# Mutating a nanobody against TnpV

The surface this nanobody covers on TnpV, a protein from Christensenella, is largely helical. Methionine, valine and leucine side chains make a greasy patch, with charged residues among and around them. Every structure and binding effect described here comes from computation rather than measurement.

The target sequence, possibly one domain of the protein: MIELNYLEEADGTMKPLLEVKETILPLTKYGLMRKKFLKEQMSAVYLSLQVTDSLYEHCREVETRAQDMKERVKKDLRALSKPPETEDFMEMVAYQNGIDHQAEEMVLKEIVYSKEIPTITMKKE

The starting nanobody: QVQLVETGGGLVQPGGSLRLSCTASGFTSNIVRMTWYRQAPGKQRELVAVIYVRAGYTNYTDSVRGRFTISRDNTKNMVYLQMNSLKPEDTAVYYCNVNHDESWGQGTQVTVSS

Folding the sequences together gives this model.
Amino acid sequence: MIELNYLEEADGTMKPLLEVKETILPLTKYGLMRKKFLKEQMSAVYLSLQVTDSLYEHCREVETRAQDMKERVKKDLRALSKPPETEDFMEMVAYQNGIDHQAEEMVLKEIVYSKEIPTITMKKE
Amino acid sequence: QVQLVETGGGLVQPGGSLRLSCTASGFTSNIVRMTWYRQAPGKQRELVAVIYVRAGYTNYTDSVRGRFTISRDNTKNMVYLQMNSLKPEDTAVYYCNVNHDESWGQGTQVTVSS
Repeated sequence: MIELNYLEEADGTMKPLLEVKETILPLTKYGLMRKKFLKEQMSAVYLSLQVTDSLYEHCREVETRAQDMKERVKKDLRALSKPPETEDFMEMVAYQNGIDHQAEEMVLKEIVYSKEIPTITMKKE
Repeated sequence: QVQLVETGGGLVQPGGSLRLSCTASGFTSNIVRMTWYRQAPGKQRELVAVIYVRAGYTNYTDSVRGRFTISRDNTKNMVYLQMNSLKPEDTAVYYCNVNHDESWGQGTQVTVSS
């Protein structure tokens, strides 16, 4: 992560210690899975994204969209199949784990492992 | 802009059938989720059925499971809800939605009455 810091001069002007304020967060689970999927299953697309310097942005977009979709899918599953009315903690944990597993499976198939060719939103030239 | 048009509603006797259709247009992203909701007078809109396009997963609320079938035309932006063995409690305005867009159509009225 590049962190831009400023030093204030006596005349009130700000002097950056680094010229660029750009936060580069490491990819998380779904972004890393997308990167691997492209590299292994869609190598021409992977290369195209690399040479256009778009791979990180693409994988970041995918992981954000996948996580958002996962939360939506979990809401759908809970709305359609109510949790058990139980005081048994383990039964409730099993219900929630089942919802999470089902939602992840769907998100992987719908978004992370999609074979649709990405529309590359290029950087400004 | 997303535009949703629901059709196929009507008045039907208990035990009857209806097929609802939804045409969706104006998307800026791929459709991955298509749904049917319903809203009875004085009640909140409830999710009735969902289809996830690539996973091929469908699911239904308990009160309609086994009676309603959600389906999609692979070549068109259309979703259907086949409703069989209709009951008076299925009376509602039915709405479709895609991806969970905040836009809604006018819906289509389904009335089940003897």

Residues are numbered sequentially along each chain, not by an antibody scheme. At the start, the binder's CDR2 loop lays Tyr52 against target Met69, Val73 and Met106, while its backbone at positions 53 to 55 hydrogen-bonds to target Glu110. In CDR1, Arg33 pairs with target Asp76, and in CDR3, His100 meets target Arg72. Each round applies script-chosen mutations to the incumbent, the best binder design so far.

1. Does Ser29→Phe + Val32→His + His100→Asp sacrifice binding strength? No, predicted strength is roughly preserved. Asp100 replaces histidine's packing and hydrogen bond with a salt bridge to target Arg72, while His32 gives up valine's contact with target Met69. Position 29 makes no lasting contact either way. Gains and losses may cancel, and the starting design remains the incumbent.

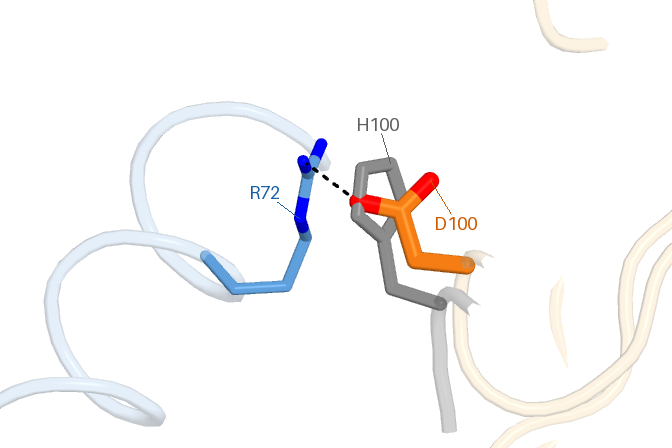
His100→Asp beside target Arg72, with the old side chain gray, the new one orange and the target's residues blue. In every panel, a dashed line is a polar contact in that particular model; the text follows the consensus of the predictions, so the two can differ.

2. How does Arg33→Lys + Arg54→Phe look for binding? Poor: predicted binding deteriorates sharply. The original arginines form salt bridges with target Asp76 and Glu116, respectively. Lysine has less reach and phenylalanine no charge, so both pairings may suffer, though the variant cannot be placed reliably on the target.

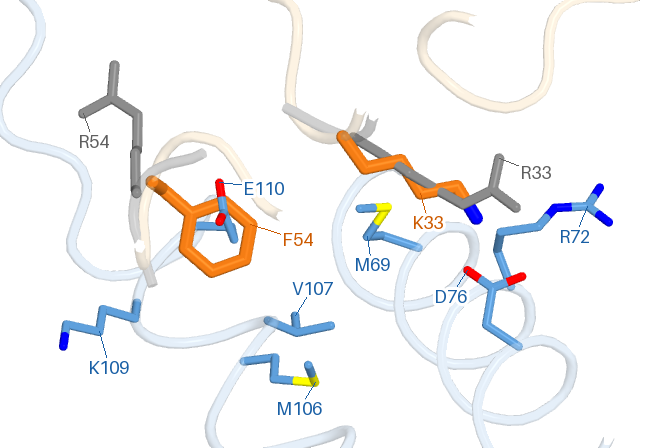
Arg33→Lys + Arg54→Phe laid onto the incumbent's pose, near target Arg72, Asp76 and Glu110.

3. Does Tyr52→Gly + Ala55→Ser make this nanobody a better binder? No, it is predicted to be a far worse one, with no clear way of docking. Glycine removes the ring that rests on target Met69, Val73 and Met106, plausibly leaving a hole, but serine's share cannot be separated.

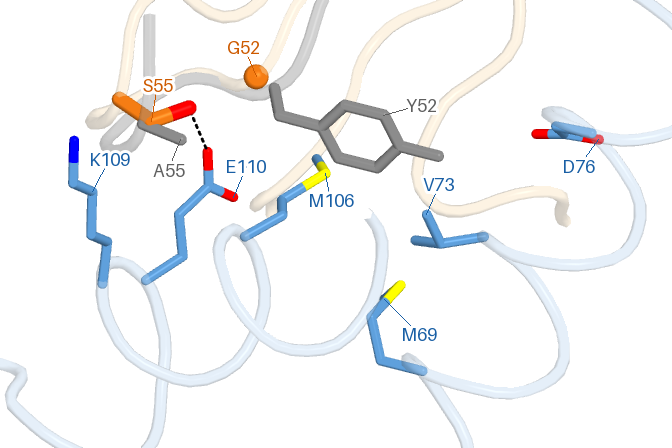
Tyr52→Gly + Ala55→Ser near target Met69, Val73, Met106 and Glu110.

4. Is the effect of Val32→Ile + Arg33→Ile + Gly56→Val on affinity positive, negative, or null? Negative, by prediction. Ile32 moves from target Met69 to Glu110 and Ile111, Ile33 takes up Met69, and Val56 makes no lasting contact. Losing the salt bridge from position 33 to target Asp76 may outweigh the new packing.

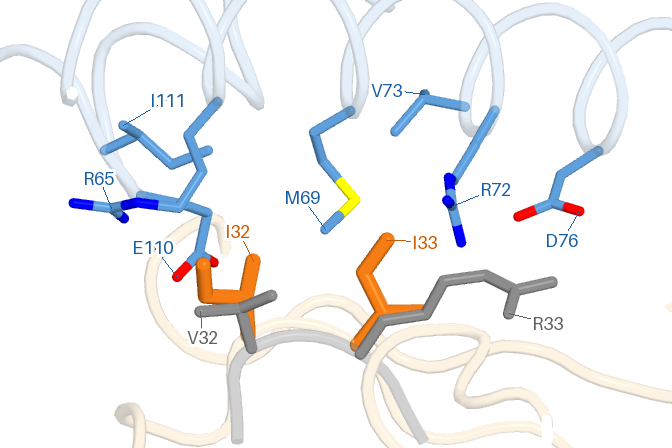
Val32→Ile + Arg33→Ile among target Met69, Asp76, Glu110 and Ile111.

5. How should Tyr52→Leu + Ala55→Leu + Tyr57→His be rated for affinity? Strongly negative, most likely, and no dependable complex is predicted. The original tyrosines cover target Met69, Val73, Leu77 and Met106. A smaller leucine and a more polar histidine may cover that greasy surface poorly.

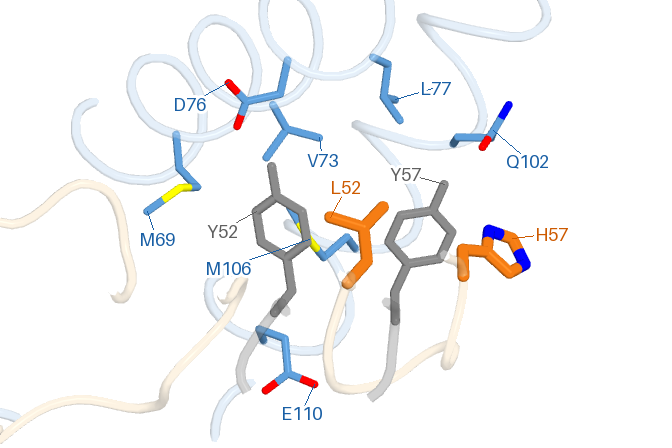
Tyr52→Leu + Tyr57→His near target Val73, Leu77 and Met106.

6. Does Ser29→Glu sacrifice binding strength? No, predicted strength improves, and this becomes the incumbent. Serine has no regular partner, and glutamate only grazes target Arg65. So slight a contact explains little, but opposite charges attract at a distance, which may account for the gain.

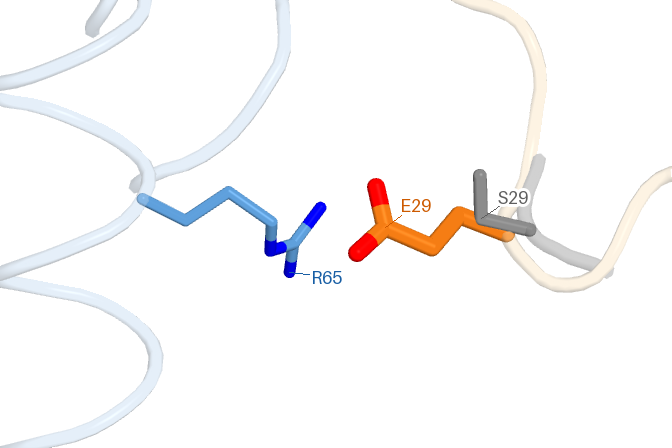
Ser29→Glu beside target Arg65.

7. How does Tyr52→Phe + Arg54→Ile look for binding? Promising: modelled binding improves, and both mutations carry forward. Phe52 loses the hydrogen bond to target Asp76 but stays against Val73 and Met106 and adds contact with Glu110. Ile54 keeps arginine's packing and backbone hydrogen bond with target Glu110, suggesting that this grip needs no positive charge.

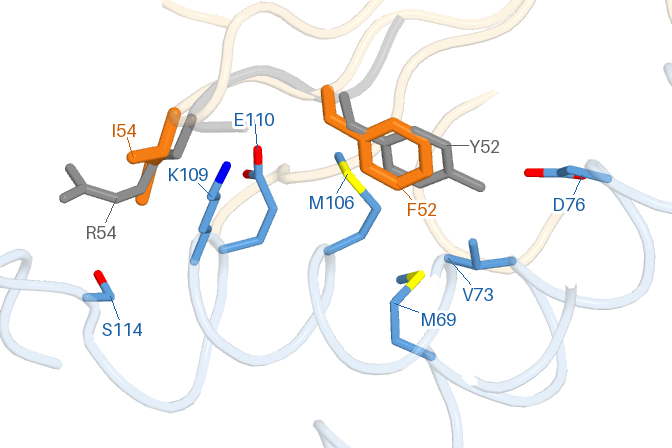
Tyr52→Phe + Arg54→Ile with target Val73, Asp76, Met106 and Glu110.

8. Does Ala55→Lys + Asn59→Trp + His100→Glu make a better binder? No, a much worse one is expected, and its placement is uncertain. Larger side chains may crowd the spots where Ala55 meets target Lys109 and Asn59 meets target Leu80. Glu100 also puts a negative charge where histidine lies against target Asp68.

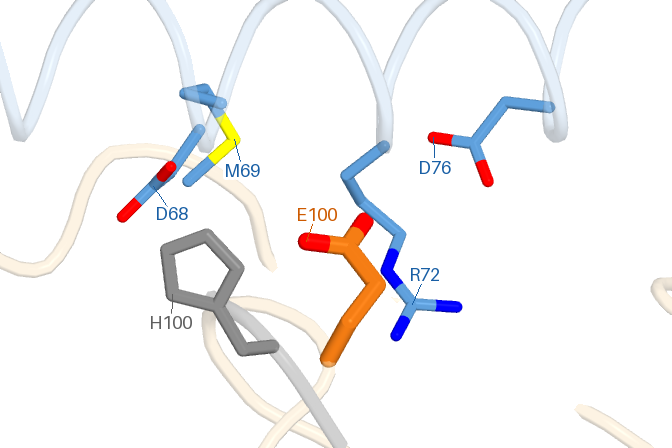
His100→Glu laid onto the incumbent's pose, near target Asp68, Met69, Arg72 and Asp76.

9. Is the effect of Val32→His + Arg33→Tyr + Val53→Ile positive, negative, or null? Strongly negative for predicted affinity. His32 gains hydrogen bonds to target Arg65 and the Glu110 backbone, and Ile53 keeps its backbone bond. Tyr33 lies across target Met69, Val73 and Asp76, swapping a salt bridge for a hydrogen bond. Binder Asp101 loses its salt bridge to target Arg72, but the contacts do not readily explain so large a drop.

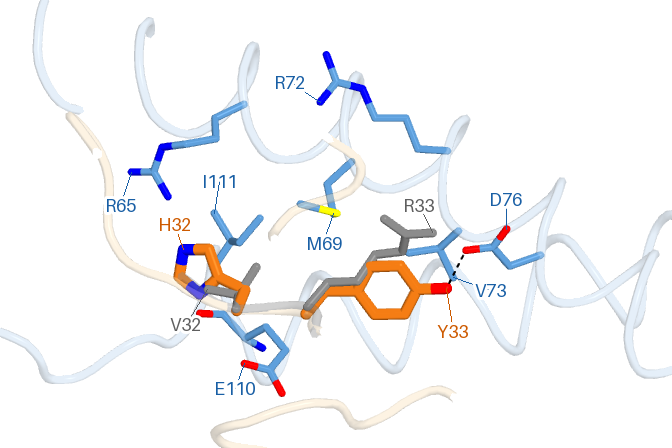
Val32→His + Arg33→Tyr among target Arg65, Met69, Asp76 and Glu110.

10. How does Phe52→Trp + Val53→Ala + Asp101→Asn rate for affinity? Most likely very negative, with no reliable arrangement computed. Tryptophan may be too large for phenylalanine's seat on target Val73 and Met106, and neutral Asn101 cannot keep the salt bridge to target Arg72.

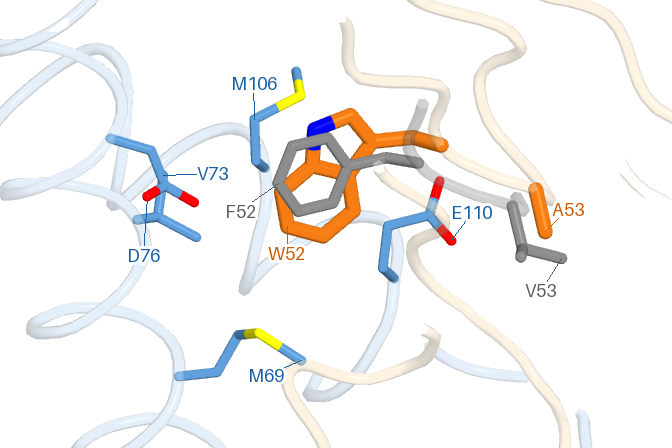
Phe52→Trp + Val53→Ala near target Val73, Met106 and Glu110.

11. Does Asn30→Asp + Asn99→Leu + His100→Ser sacrifice binding strength? Yes, the predicted loss is large. Asp30 turns a hydrogen bond with target Glu116 into a meeting of negative charges. Leu99 and Ser100 lose their predecessors' packing on target Met69, and binder Asp101 parts from target Arg72. Both repulsion and a loosened CDR3 could contribute.

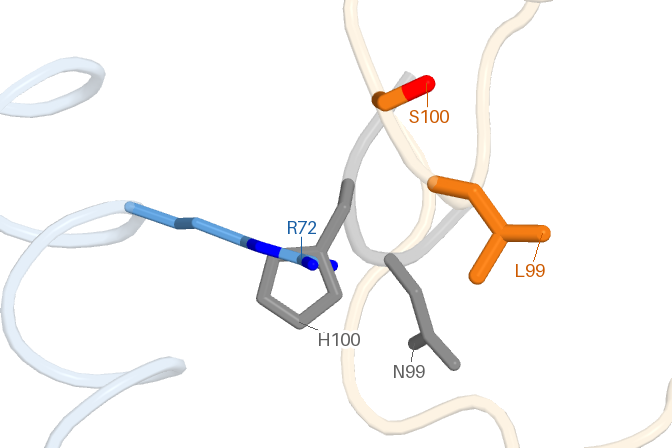
Asn99→Leu + His100→Ser near target Arg72, with the old binder laid onto the new pose.

12. How does Ala55→Val + Asp101→Trp look for binding? Poor, with a steep predicted decline. Val55 retains alanine's contacts with target Lys109 and Glu110, whereas Trp101 gives up the salt bridge to target Arg72 and finds no replacement. That is the visible loss, though either mutation could be responsible.

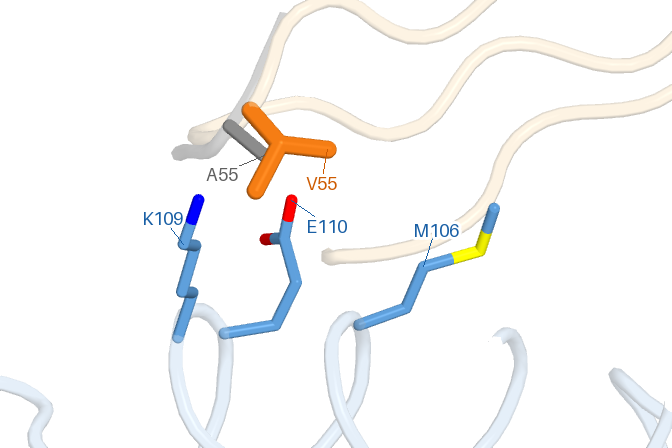
Ala55→Val beside target Met106, Lys109 and Glu110.

13. Does Val32→Ile + Asn59→Arg + Asn99→Lys make a better binder? No, a far worse one, as modelled. Ile32 adds packing, and Arg59 trades target Leu80 for Leu77, Met106 and Gln102. Lys99, however, loses touch with target Met69, and binder Arg33 leaves target Met69 and Arg72. Extra positive charge may be unwelcome near those arginines.

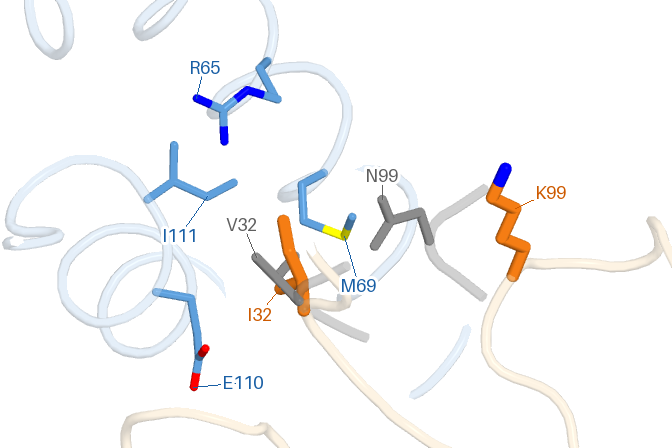
Val32→Ile + Asn99→Lys with target Arg65, Met69, Glu110 and Ile111.

14. Is the effect of Asn30→Gly on affinity positive, negative, or null? About null, by prediction, so the incumbent stays. Glycine drops the hydrogen bond to target Glu116. That bond may be worth little, as is common where water can substitute.

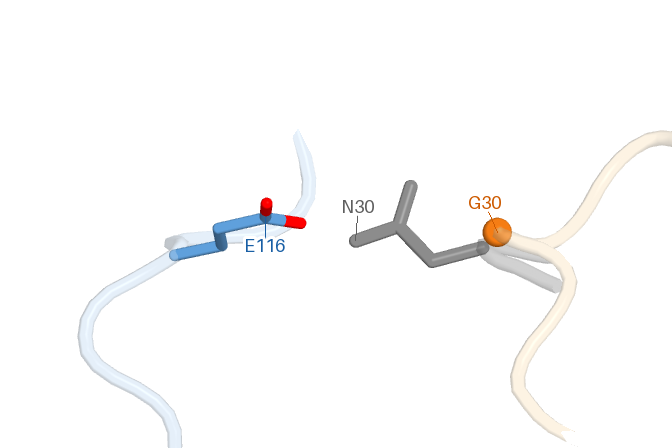
Asn30→Gly beside target Glu116.

15. How does Ile54→Arg + Ala55→His rate for affinity? Strongly negative, most likely, with no trustworthy docking predicted. Both positions hold target Glu110 through the backbone. Arginine does so in the starting design too, so suspicion leans toward the bulk of His55 beside target Lys109.

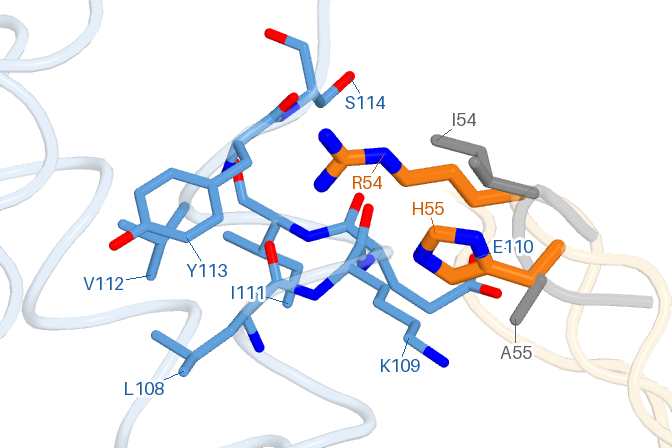
Ile54→Arg + Ala55→His laid onto the incumbent's pose, near target Lys109, Glu110 and Ile111.

16. Does Ile54→Pro + Gly56→Val + His100→Asn sacrifice binding strength? Yes, predicted strength falls heavily. The nanobody shifts, with Val56 now bonding to target His101 and Asn100 to the backbone of target Pro83. Proline has no backbone NH to offer target Glu110, which may help dislodge the loop.

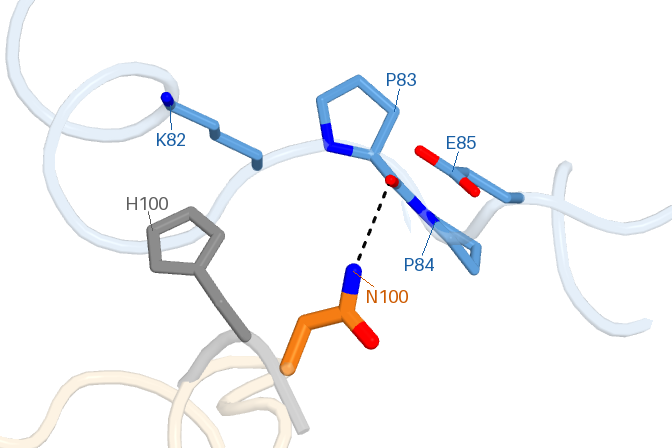
His100→Asn near target Lys82, Pro83, Pro84 and Glu85, with the old binder laid onto the new pose.

17. How does Asn30→Gly + Arg33→Tyr + His100→Arg look for binding? Promising: predicted binding improves, and all three are kept. Gly30 leaves target Glu116 and bonds through its backbone to target Arg65. Tyr33 covers target Met69 and Val73, hydrogen-bonds to Asp76 and the Arg72 backbone, and removes a positive charge near Arg72. Arg100 takes over the salt bridge to target Asp76, despite nearby Lys75. That handover may explain the contrast with round 9, although the other mutations differ too.

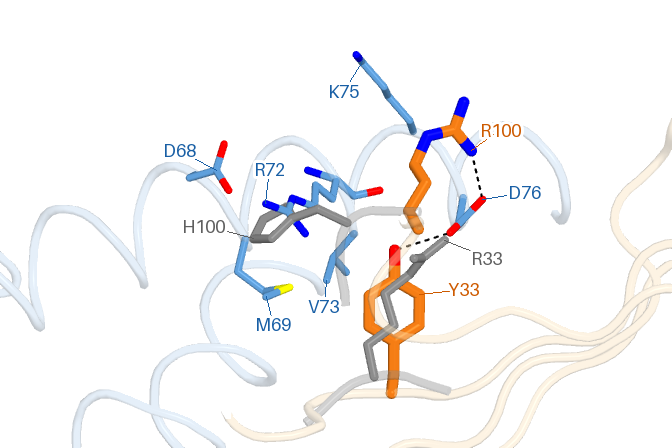
Arg33→Tyr + His100→Arg among target Met69, Arg72, Val73, Lys75 and Asp76.

18. Does Phe52→Tyr make a better binder? No, a worse one is predicted, so Phe52 stays. The ring still meets target Val73 and Met106 but loses Glu110, and binder Ala55 loses contact with target Lys109. The added hydroxyl gains no hydrogen bond to the target here and may nudge the loop aside.

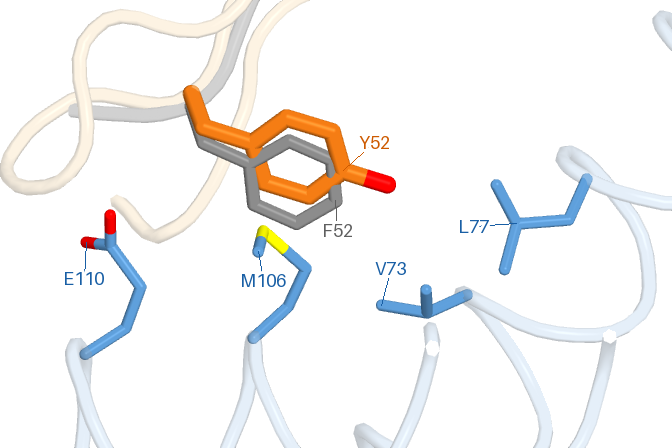
Phe52→Tyr with target Val73, Leu77, Met106 and Glu110.

The best design is that of round 17, predicted to bind far better than the start. It carries Ser29→Glu + Asn30→Gly + Arg33→Tyr + Tyr52→Phe + Arg54→Ile + His100→Arg.

Its sequence: QVQLVETGGGLVQPGGSLRLSCTASGFTEGIVYMTWYRQAPGKQRELVAVIFVIAGYTNYTDSVRGRFTISRDNTKNMVYLQMNSLKPEDTAVYYCNVNRDESWGQGTQVTVSS

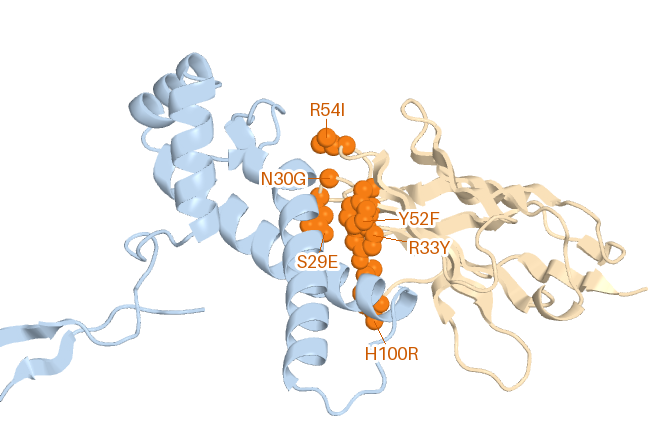
The final complex, with the target pale blue, the binder pale orange and side chains that differ from the start as orange spheres.

The predictions favor hydrophobic cover for target Met69, Val73 and Met106, supplied by binder Val32, Tyr33, Phe52 and Tyr57, with Leu47, Val50 and Asn59 against target Leu80. At position 52, phenylalanine beats tyrosine in a direct comparison. They also favor a backbone at binder positions 53 to 55 that can hydrogen-bond to target Glu110, with a small alanine at 55.

Around that core, the favored charges complement the target's. Binder Glu29, helpful on its own, ends up paired with target Arg65 and Arg72, while target Asp76 takes a salt bridge from binder Arg100 and hydrogen bonds from Tyr33 and framework Tyr37. The warnings are less certain because they come from combined mutations, but the predictions argue against glycine, leucine or tryptophan at binder position 52, proline at 54, larger residues at 55, an acid at 30 facing target Glu116, and leucine or lysine in place of Asn99.